Nanobody variants against a Dictyostelium glutamine synthetase

The binder covers a patch of type-1 glutamine synthetase 1 (glnA1) from Dictyostelium discoideum where a helical stretch lies beside a short loop and a strand. All complexes described here are models, and the outcomes drawn from them are predictions, not measurements.

Target sequence: PRNSLQRAIDRLKNKFGISLKGSFEEEFYLIKKGDNNNSSVASLLNSIEKLDHGTFANYHSLDCYGDILEKITNALEEQGLPIEQLLSESGSGQFEITIDYTDIMEACDRHIIVRQTINSIASYNGYIATFIPKPFDGLVGSGCHAHLSLWDTNDSNLTPDANGECGLSLVNQFFIGGLLKHSKSLTALFNTTPNSYKRLKPFYWSGCNVSWGLDNKESFIRIPSSPFSATDGCSNFEIKTIDHTSNPYLAMAGIIHAGFDGIENSIAPPPPTSLFDQSVLNNQLIPSNFEDAIQSLKENHYLCENIGNDISNAFIHVKLAENKILKELSDDDQILKLLELF

Starting nanobody: QLQLVESGGGLVQAGGSLRLSCTASGWTFTMGWFRQGPGKEREFVASISQSGGYTYYADSVKGRFTISRDNAKNTLYLQMNSLKSEDTAVYYCAASLIYFGGGRLLTSEGDYDFWGKGTRVTVSS

Predicted complex (target, then binder):
């Protein structure tokens, strides 16, 4: 998979002189291990609710978890991982860490280390850290949003254009056009468990609409604005659906090849949408379950061939088998099983 | 909400030293000191990361002031040496709701969410 990403990076660079930089927003829950062994989903949720009863980012959540958050940030910085920010997210006990953006291969490598570090520090200090996309029905899900930008060989950011649609350059719009064309197939790479699809619902800000737009949290592609967007353009774009069940190297290889198709074939994206235009629930959604997503990938010979047919075939067979096993479990037993993995 | 209480201000002769403290009512990320001299806008003095591993100082105080923190006591310190009459000001403690990492040192008032009421330092010539 890492070699597949390297080939995708080289392909984009060799043909167009473009490289990709990015970072991941790592959303996760921290669950304090209780005197009970935390052997059920109800006991895990009770642990969260007893410690943090807030539902929005606020000081109370940070104060309750301060000691463990300090240990996590210290460990990441001692490993040389430059934390951009950490904040309390919408769910009780939910947090987000973002590492500084960098070349996309390094960003993927850092993502692996960040998850390993958070899990290790949590475990040693009496916590469970979980990256499960939807661990609790009553709480918000956890994503792994990717912020991306396109750069030329002179290390200049190609993404912004103040005169372009949503503040983006034409080449970046074509890249997005490719992403949207392939979005259903990419979903199989981004969201690889039945649980993933409990998060991917309209009006949950998960990005399940096959659309794009400025500050549109319901779109597959969100364009973040800044105070300087009107004069300088928008510096990056965000893919919102990715979760921690994905292999970052395969997911990013798929992204690059999809964007490559967009640029090579000058695929314009559809007109952008806004959160307030009543188009947030359109007729075109990503697949609502893994079986439909993986079927789209199987039929996408372009992505499968460019990622590598052997790699794509192995991914498809393994994930279908895993999904079959998980779907035979009750919802609660799925969560307990997924805690071993995410 | 988080409360910040400064102490340690007072009257001191030029060339002297003074140590300011700021006690936080709870856990904090990045903290800093600002000051406001008579008839002047409030200005950045120093900041320190949550771990204490990264510090930054305004040019006017670099080499003379040392910021530090004791997280076990929720206390921020400013050791002020070689004081000058220009250092006369009300000194404010500030804290941020968001952890900003590594080389990102918060020097603007807008970067801080909580403020103390200040402690007065007067440097006599």
């Amino acid at each position: 998979p890492r070699n597949s990403l390297q080939r995708a990076i080289d392909r984009l660079k060799n043909k167009f002189g473009i490289s990709l930089k990015g970072s991941f927003e790592e959303e996760f829950y921290l669950i304090k291990k209780g005197d009970n062994n935390n052997s059920s989903v109800a006991s895990l949720l009770n642990s969260i609710e007893k410690l943090d009863h807030g539902t929005f980012a606020n000081y109370h959540s940070l104060d309750c978890y301060g000691d463990i958050l300090e240990k996590i940030t210290n460990a990441l910085e001692e490993q040389g991982l430059p934390i951009e920010q950490l904040l309390s997210e919408s769910g009780s006990g939910q947090f987000e860490i973002t590492i500084d953006y960098t070349d996309i291969m390094e960003a993927c490598d850092r993502h692996i280390i960040v998850r390993q570090t958070i899990n290790s520090i949590a475990s040693y200090n009496g916590y469970i850290a979980t990256f499960i996309p939807k661990p609790f029905d009553g709480l918000v899900g956890s994503g792994c949003h990717a912020h991306l930008s396109l750069w030329d060989t002179n290390d200049s950011n190609l993404t912004p254009d103040a005169n372009g649609e949503c503040g983006l350059s034409l080449v970046n719009q074509f890249f997005i056009g490719g992403l949207l064309k392939h979005s259903k197939s990419l979903t199989a790479l981004f969201n690889t468990t039945p649980n993933s699809y409990k998060r991917l619902k309209p009006f949950y800000w998960s990005g399940c609409n096959v659309s794009w737009g400025l500050d549109n949290k319901e779109s597959f592609i969100r364009i973040p604005s800044s105070p300087f967007s009107a004069t300088d353009g928008c510096s990056n774009f965000e893919i919102k659906t990715i979760d921690h069940t994905s292999n970052p190297y395969l997911a990013m290889a798929g992204i690059i090849h999809a964007g490559f198709d967009g640029i090579e074939n000058s695929i314009a994206p559809p007109p952008p949408t806004s959160l307030f235009d009543q188009s947030v629930l359109n007729n075109q959604l990503i697949p609502s379950n893994f079986e439909d997503a993986i079927q789209s990938l199987k039929e996408n010979h372009y992505l499968c061939e460019n990622i590598g047919n052997d790699i794509s075939n192995a991914f498809i067979h393994v994930k279908l088998a895993e999904n079959k096993i998980l779907k035979e479990l009750s919802d609660d037993d799925q969560i307990l099983k997924l805690l071993e993995l995410f | 909400q988080l409360q910040l209480v400064e102490s340690g201000g007072g009257l001191v002769q030029a060339g002297g030293s003074l140590r300011l403290s700021c006690t936080a009512s709870g856990w904090t990320f990045t903290m800093g000191w600002f000051r406001q001299g008579p008839g002047k806008e409030r200005e950045f003095v120093a900041s320190i990361s949550q771990s204490g591993g990264y510090t930054y100082y305004a040019d006017s105080v670099k080499g003379r002031f040392t910021i530090s923190r004791d997280n076990a006591k929720n206390t921020l310190y400013l050791q002020m040496n070689s004081l000058k009459s220009e250092d006369t000001a009300v000194y404010y403690c500030a804290a941020s709701l968001i952890y900003f990492g590594g080389g990102r040192l918060l020097t603007s008032e807008g970067d801080y969410d909580f403020w103390g009421k200040g402690t007065r330092v007067t440097v006599s010539s």

Residues are numbered sequentially along each chain, not by an antibody scheme. Each candidate is made from, and compared with, the best design so far, called the parent.

What does p.Phe29Val do to the starting nanobody? Predicted affinity falls. The replacement trades an aromatic ring in the binder's first binding loop for a small branched side chain. Neither version is placed reliably on the target, so contacts cannot explain the result.

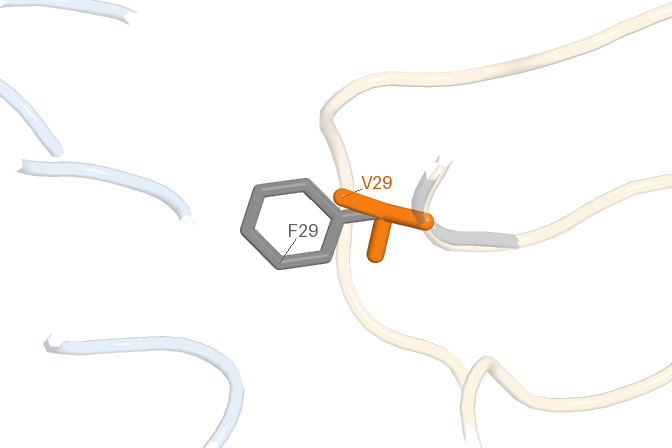
The p.Phe29Val site, with the old binder overlaid on the new pose, old side chain gray and new orange; target residues, blue in other close-ups, are too distant to appear. Only one of the repeated predictions is pictured each time, with dashes for its possible hydrogen bonds; only those that persist from model to model count as bonds in the text.

How does p.Tyr99Thr fare in the third binding loop? This candidate is less likely to bind, by the model. Threonine keeps a hydroxyl but gives up the ring and its reach. Again there is no dependable pose to interpret.

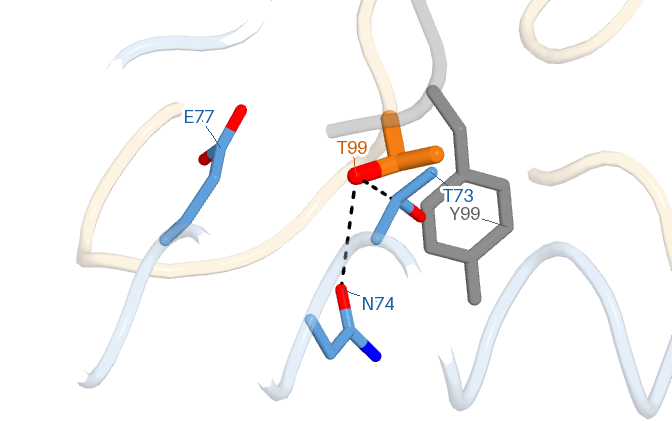
The p.Tyr99Thr site with target Thr73, Asn74 and Glu77, the old binder overlaid on the new pose.

What follows from p.Gln50Lys? Predicted affinity stays about level. Lysine puts a positive charge in place of a neutral amide, but the binder's position remains uncertain. The starting design is still the parent.

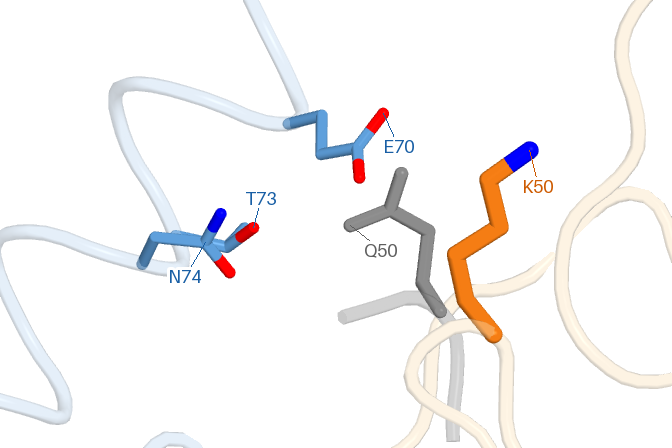
The p.Gln50Lys replacement with target Glu70, Thr73 and Asn74.

What happens with p.Phe29Trp? Predicted affinity rises sharply, and this candidate becomes the parent. The binder now takes a well-defined position, with Trp29 resting against target Leu62 and Leu69. Valine, phenylalanine and tryptophan rank in order of size, suggesting that these helical leucines suit a broad nonpolar surface.

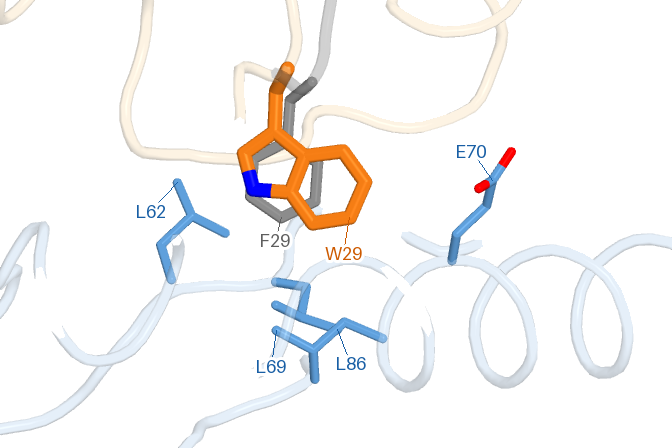
The p.Phe29Trp replacement with target Leu62, Leu69, Glu70 and Leu86.

How does the design respond to p.Gly26Lys? It becomes far less likely to bind, by the model. Binder Gly26 only grazes target Tyr59 and Asp63, yet with lysine the pose is no longer reliable. The loop may need glycine's small size or backbone freedom, and glycine stays.

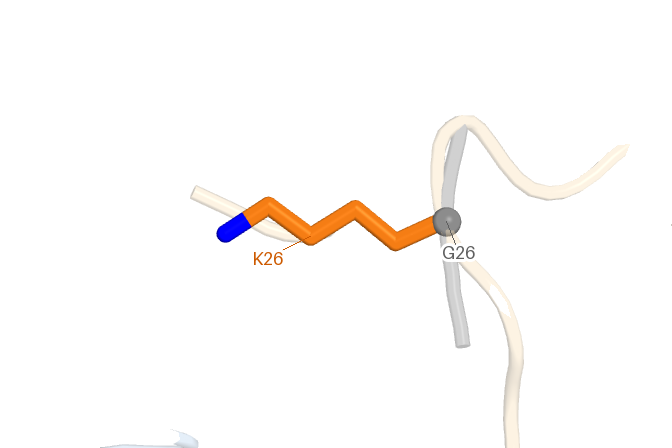
The p.Gly26Lys site, the old binder overlaid on the new pose, with no target residue near enough to draw.

What is the effect of p.Tyr99Leu? Predicted affinity falls steeply. In the parent, Tyr99 lies against target Thr73, Ile83 and Leu86, hydrogen-bonds to Glu77, and pairs its backbone with that of Leu86. With leucine the binder has no settled placement. Leucine is nonpolar but lacks the flat ring and hydroxyl, which probably help tyrosine span helix and strand.

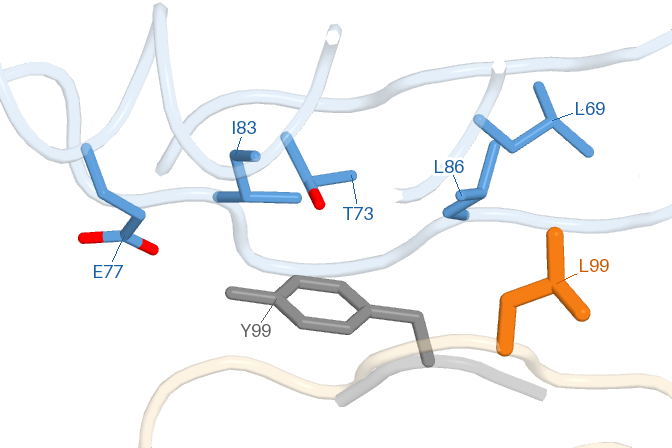
The p.Tyr99Leu replacement with target Leu69, Thr73, Glu77, Ile83 and Leu86.

Where does p.Gln50Arg lead? The candidate is more likely to bind, by the model, and is carried forward. Binder Gln50 just brushes target Glu70, whereas arginine lies against it and forms a salt bridge, a plausible source of the gain. Lysine, also positive, makes no clear difference earlier, but that candidate lacks Trp29 and a defined pose, so the two are not directly comparable.

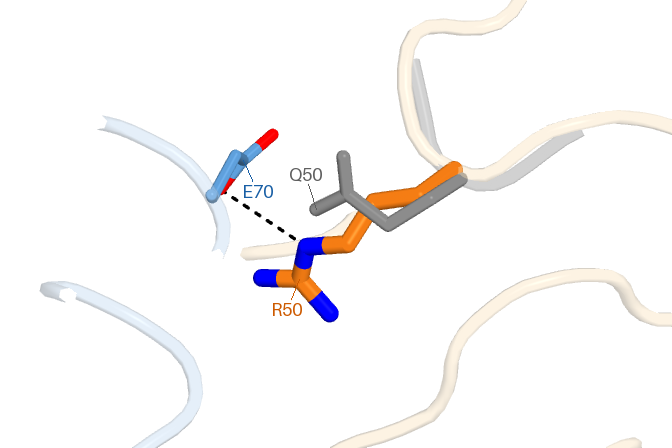
The p.Gln50Arg replacement with target Glu70.

What does p.Tyr99Lys bring? Predicted affinity falls a long way. Tyrosine's fit against target Thr73, Glu77, Ile83 and Leu86 gives way to an uncertain pose. Lysine could in principle pair with Glu77, but a flexible charged chain appears to be a poor substitute for the ring.

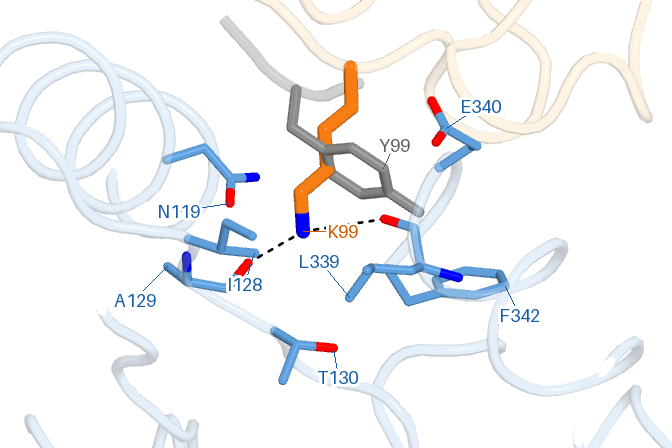
The p.Tyr99Lys site, the old binder overlaid on the new pose, with target residues including Asn119, Ile128, Glu340 and Phe342.

How do p.Leu97Met and p.Arg104Trp work together? Predicted affinity falls, so neither is kept. Binder Leu97 contacts target Asn58 and Tyr59, while methionine keeps Asn58 and trades Tyr59 for Leu62. At binder position 104, tryptophan stays against target Glu84, shifts a hydrogen bond from the backbone of Ile83 to that of Glu84, and loses arginine's salt bridge to target Asp100. Elsewhere, the backbone of binder Gln1 gains a hydrogen bond to target Tyr59, and binder Ile98 meets target Gln85. The losses may outweigh these gains, but neither replacement can be blamed alone.

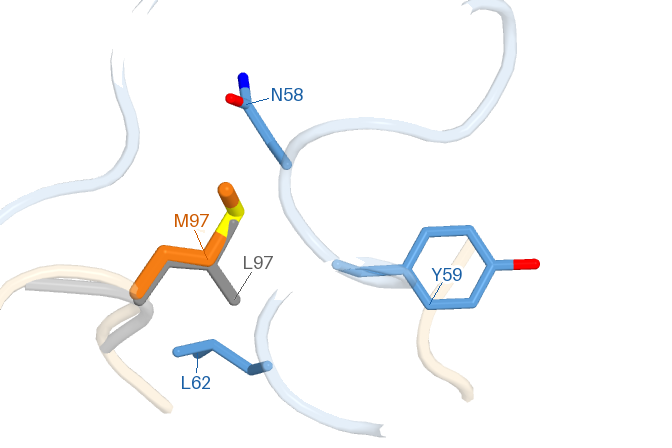
The p.Leu97Met replacement with target Asn58, Tyr59 and Leu62.

What about p.Phe100His with p.Arg104His? Predicted affinity is essentially unchanged, and the parent stays. Binder Phe100 sits against target Gln85, whereas His100 only skims Glu84 and Gln85. Binder His104 gives up arginine's hydrogen bond and salt bridge, keeping faint contact with target Ile83, Glu84 and Asp100. Binder Leu97 and Phe114 also leave target Tyr59. New contacts may compensate: binder Gln1 meets target Phe56 and His60, and the backbone of binder Leu2 hydrogen-bonds to His60.

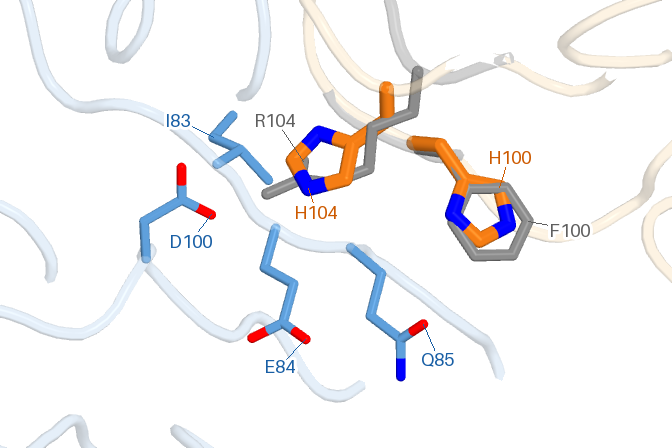
The p.Phe100His and p.Arg104His replacements with target Ile83, Glu84, Gln85 and Asp100.

What comes of combining p.Leu97Ile and p.Phe100Tyr? Predicted affinity rises, and both pass into the parent. Binder Ile97 keeps target Tyr59 and exchanges Asn58 for Leu62, a more natural partner for a hydrocarbon side chain. Binder Tyr100 rests on target Gln85 as phenylalanine does, while binder Phe114 loses contact with Tyr59. Better nonpolar packing at position 97 may contribute, but the two replacements' effects cannot be separated.

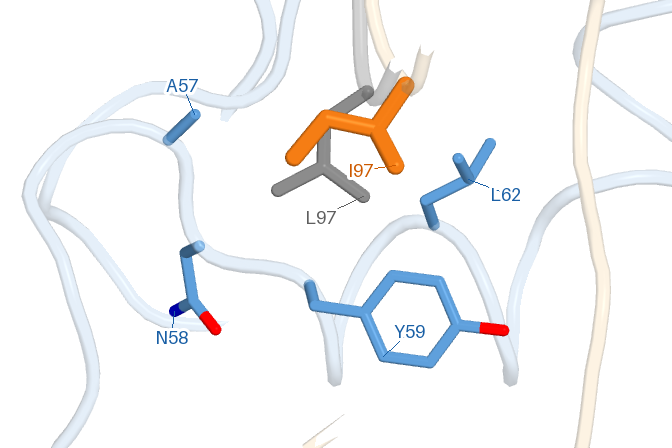
The p.Leu97Ile replacement with target Ala57, Asn58, Tyr59 and Leu62.

How does p.Tyr99Arg compare? By the model, it is much less likely to bind. The parent's Tyr99 holds its hydrogen bonds to target Glu77 and Leu86, whereas the arginine variant cannot be placed with confidence. Threonine, leucine, lysine and arginine all rank below tyrosine, which suggests that the site favors a ring and a polar tip together.

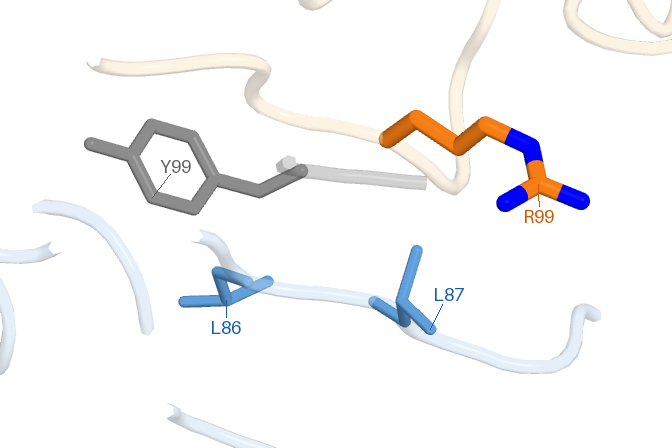
The p.Tyr99Arg site with target Leu86 and Leu87, the old binder overlaid on the new pose.

What results from p.Trp27Gln plus p.Tyr100Thr? Predicted affinity falls heavily, and the pose becomes uncertain. In the parent, Trp27 lies across target Leu62, Gly66, Asp67 and Glu70, its backbone hydrogen-bonded to Tyr59 and Asp63, while Tyr100 covers target Gln85. Smaller polar side chains probably cannot supply the same contact surface, though each replacement's share is unknown.

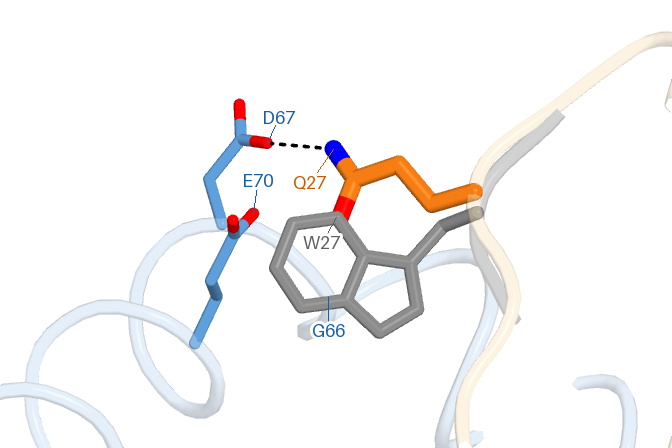
The p.Trp27Gln site with target Gly66, Asp67 and Glu70, the old binder overlaid on the new pose.

What does p.Gly101Met change? The candidate is far less likely to bind, by the model. Binder Gly101 hydrogen-bonds backbone to backbone with target Ile83 and Glu84. Methionine loses that pairing and instead touches target Glu77, Pro82 and Ile83. Binder Tyr99 leaves Ile83 and, along with binder Ile98, meets target Gln85, while binder Phe114 regains target Tyr59. A side chain here seems to prevent the close approach that backbone pairing needs.

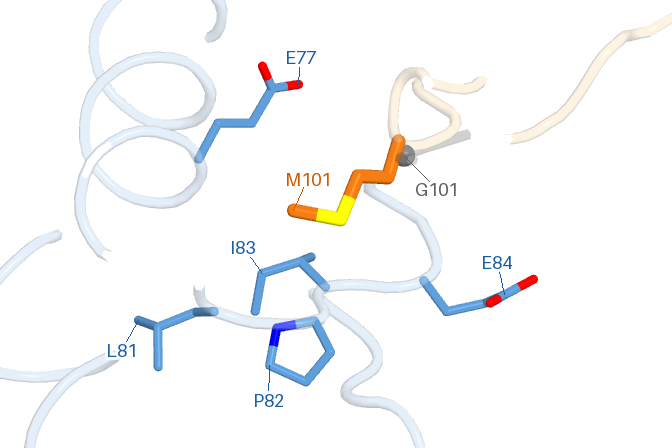
The p.Gly101Met replacement with target Glu77, Leu81, Pro82, Ile83 and Glu84.

The best design overall carries p.Phe29Trp, p.Gln50Arg, p.Leu97Ile and p.Phe100Tyr. Its predicted affinity is far above that of the start, and its interface is modelled with confidence.

Final sequence: QLQLVESGGGLVQAGGSLRLSCTASGWTWTMGWFRQGPGKEREFVASISRSGGYTYYADSVKGRFTISRDNAKNTLYLQMNSLKSEDTAVYYCAASIIYYGGGRLLTSEGDYDFWGKGTRVTVSS

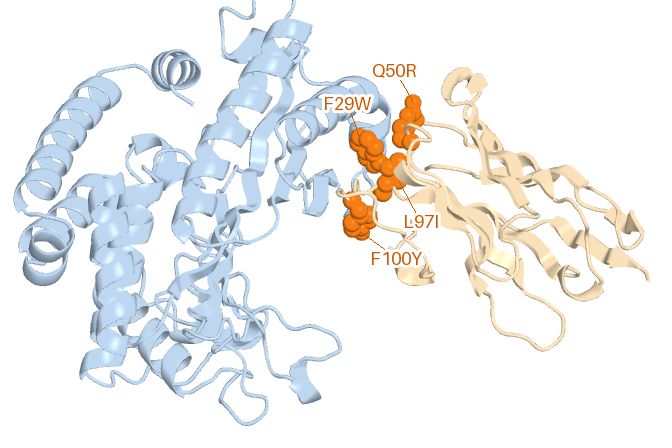
The whole final complex, target pale blue and binder pale orange, with side chains that differ from the start as orange spheres.

Along the target's helical stretch, the predictions favor large aromatic side chains at binder positions 27 and 29, with Trp29 covering target Leu62 and Leu69, and arginine at 50 to pair with target Glu70. Binder Leu2 and Ile97 add nonpolar contact with target Tyr59. Toward the strand, they favor tyrosine at 99, linking target Glu77 and Leu86, flanked by binder Ile98 on target Leu87 and binder Tyr100 on target Gln85. Ile97 and Tyr100 are supported only as a pair.

The predictions argue against shrinking position 29, exchanging Tyr99 for a small, aliphatic or positively charged residue, or removing the rings at 27 and 100 together. They also favor keeping glycine at 26 and 101, where a long side chain appears to cost more than it adds.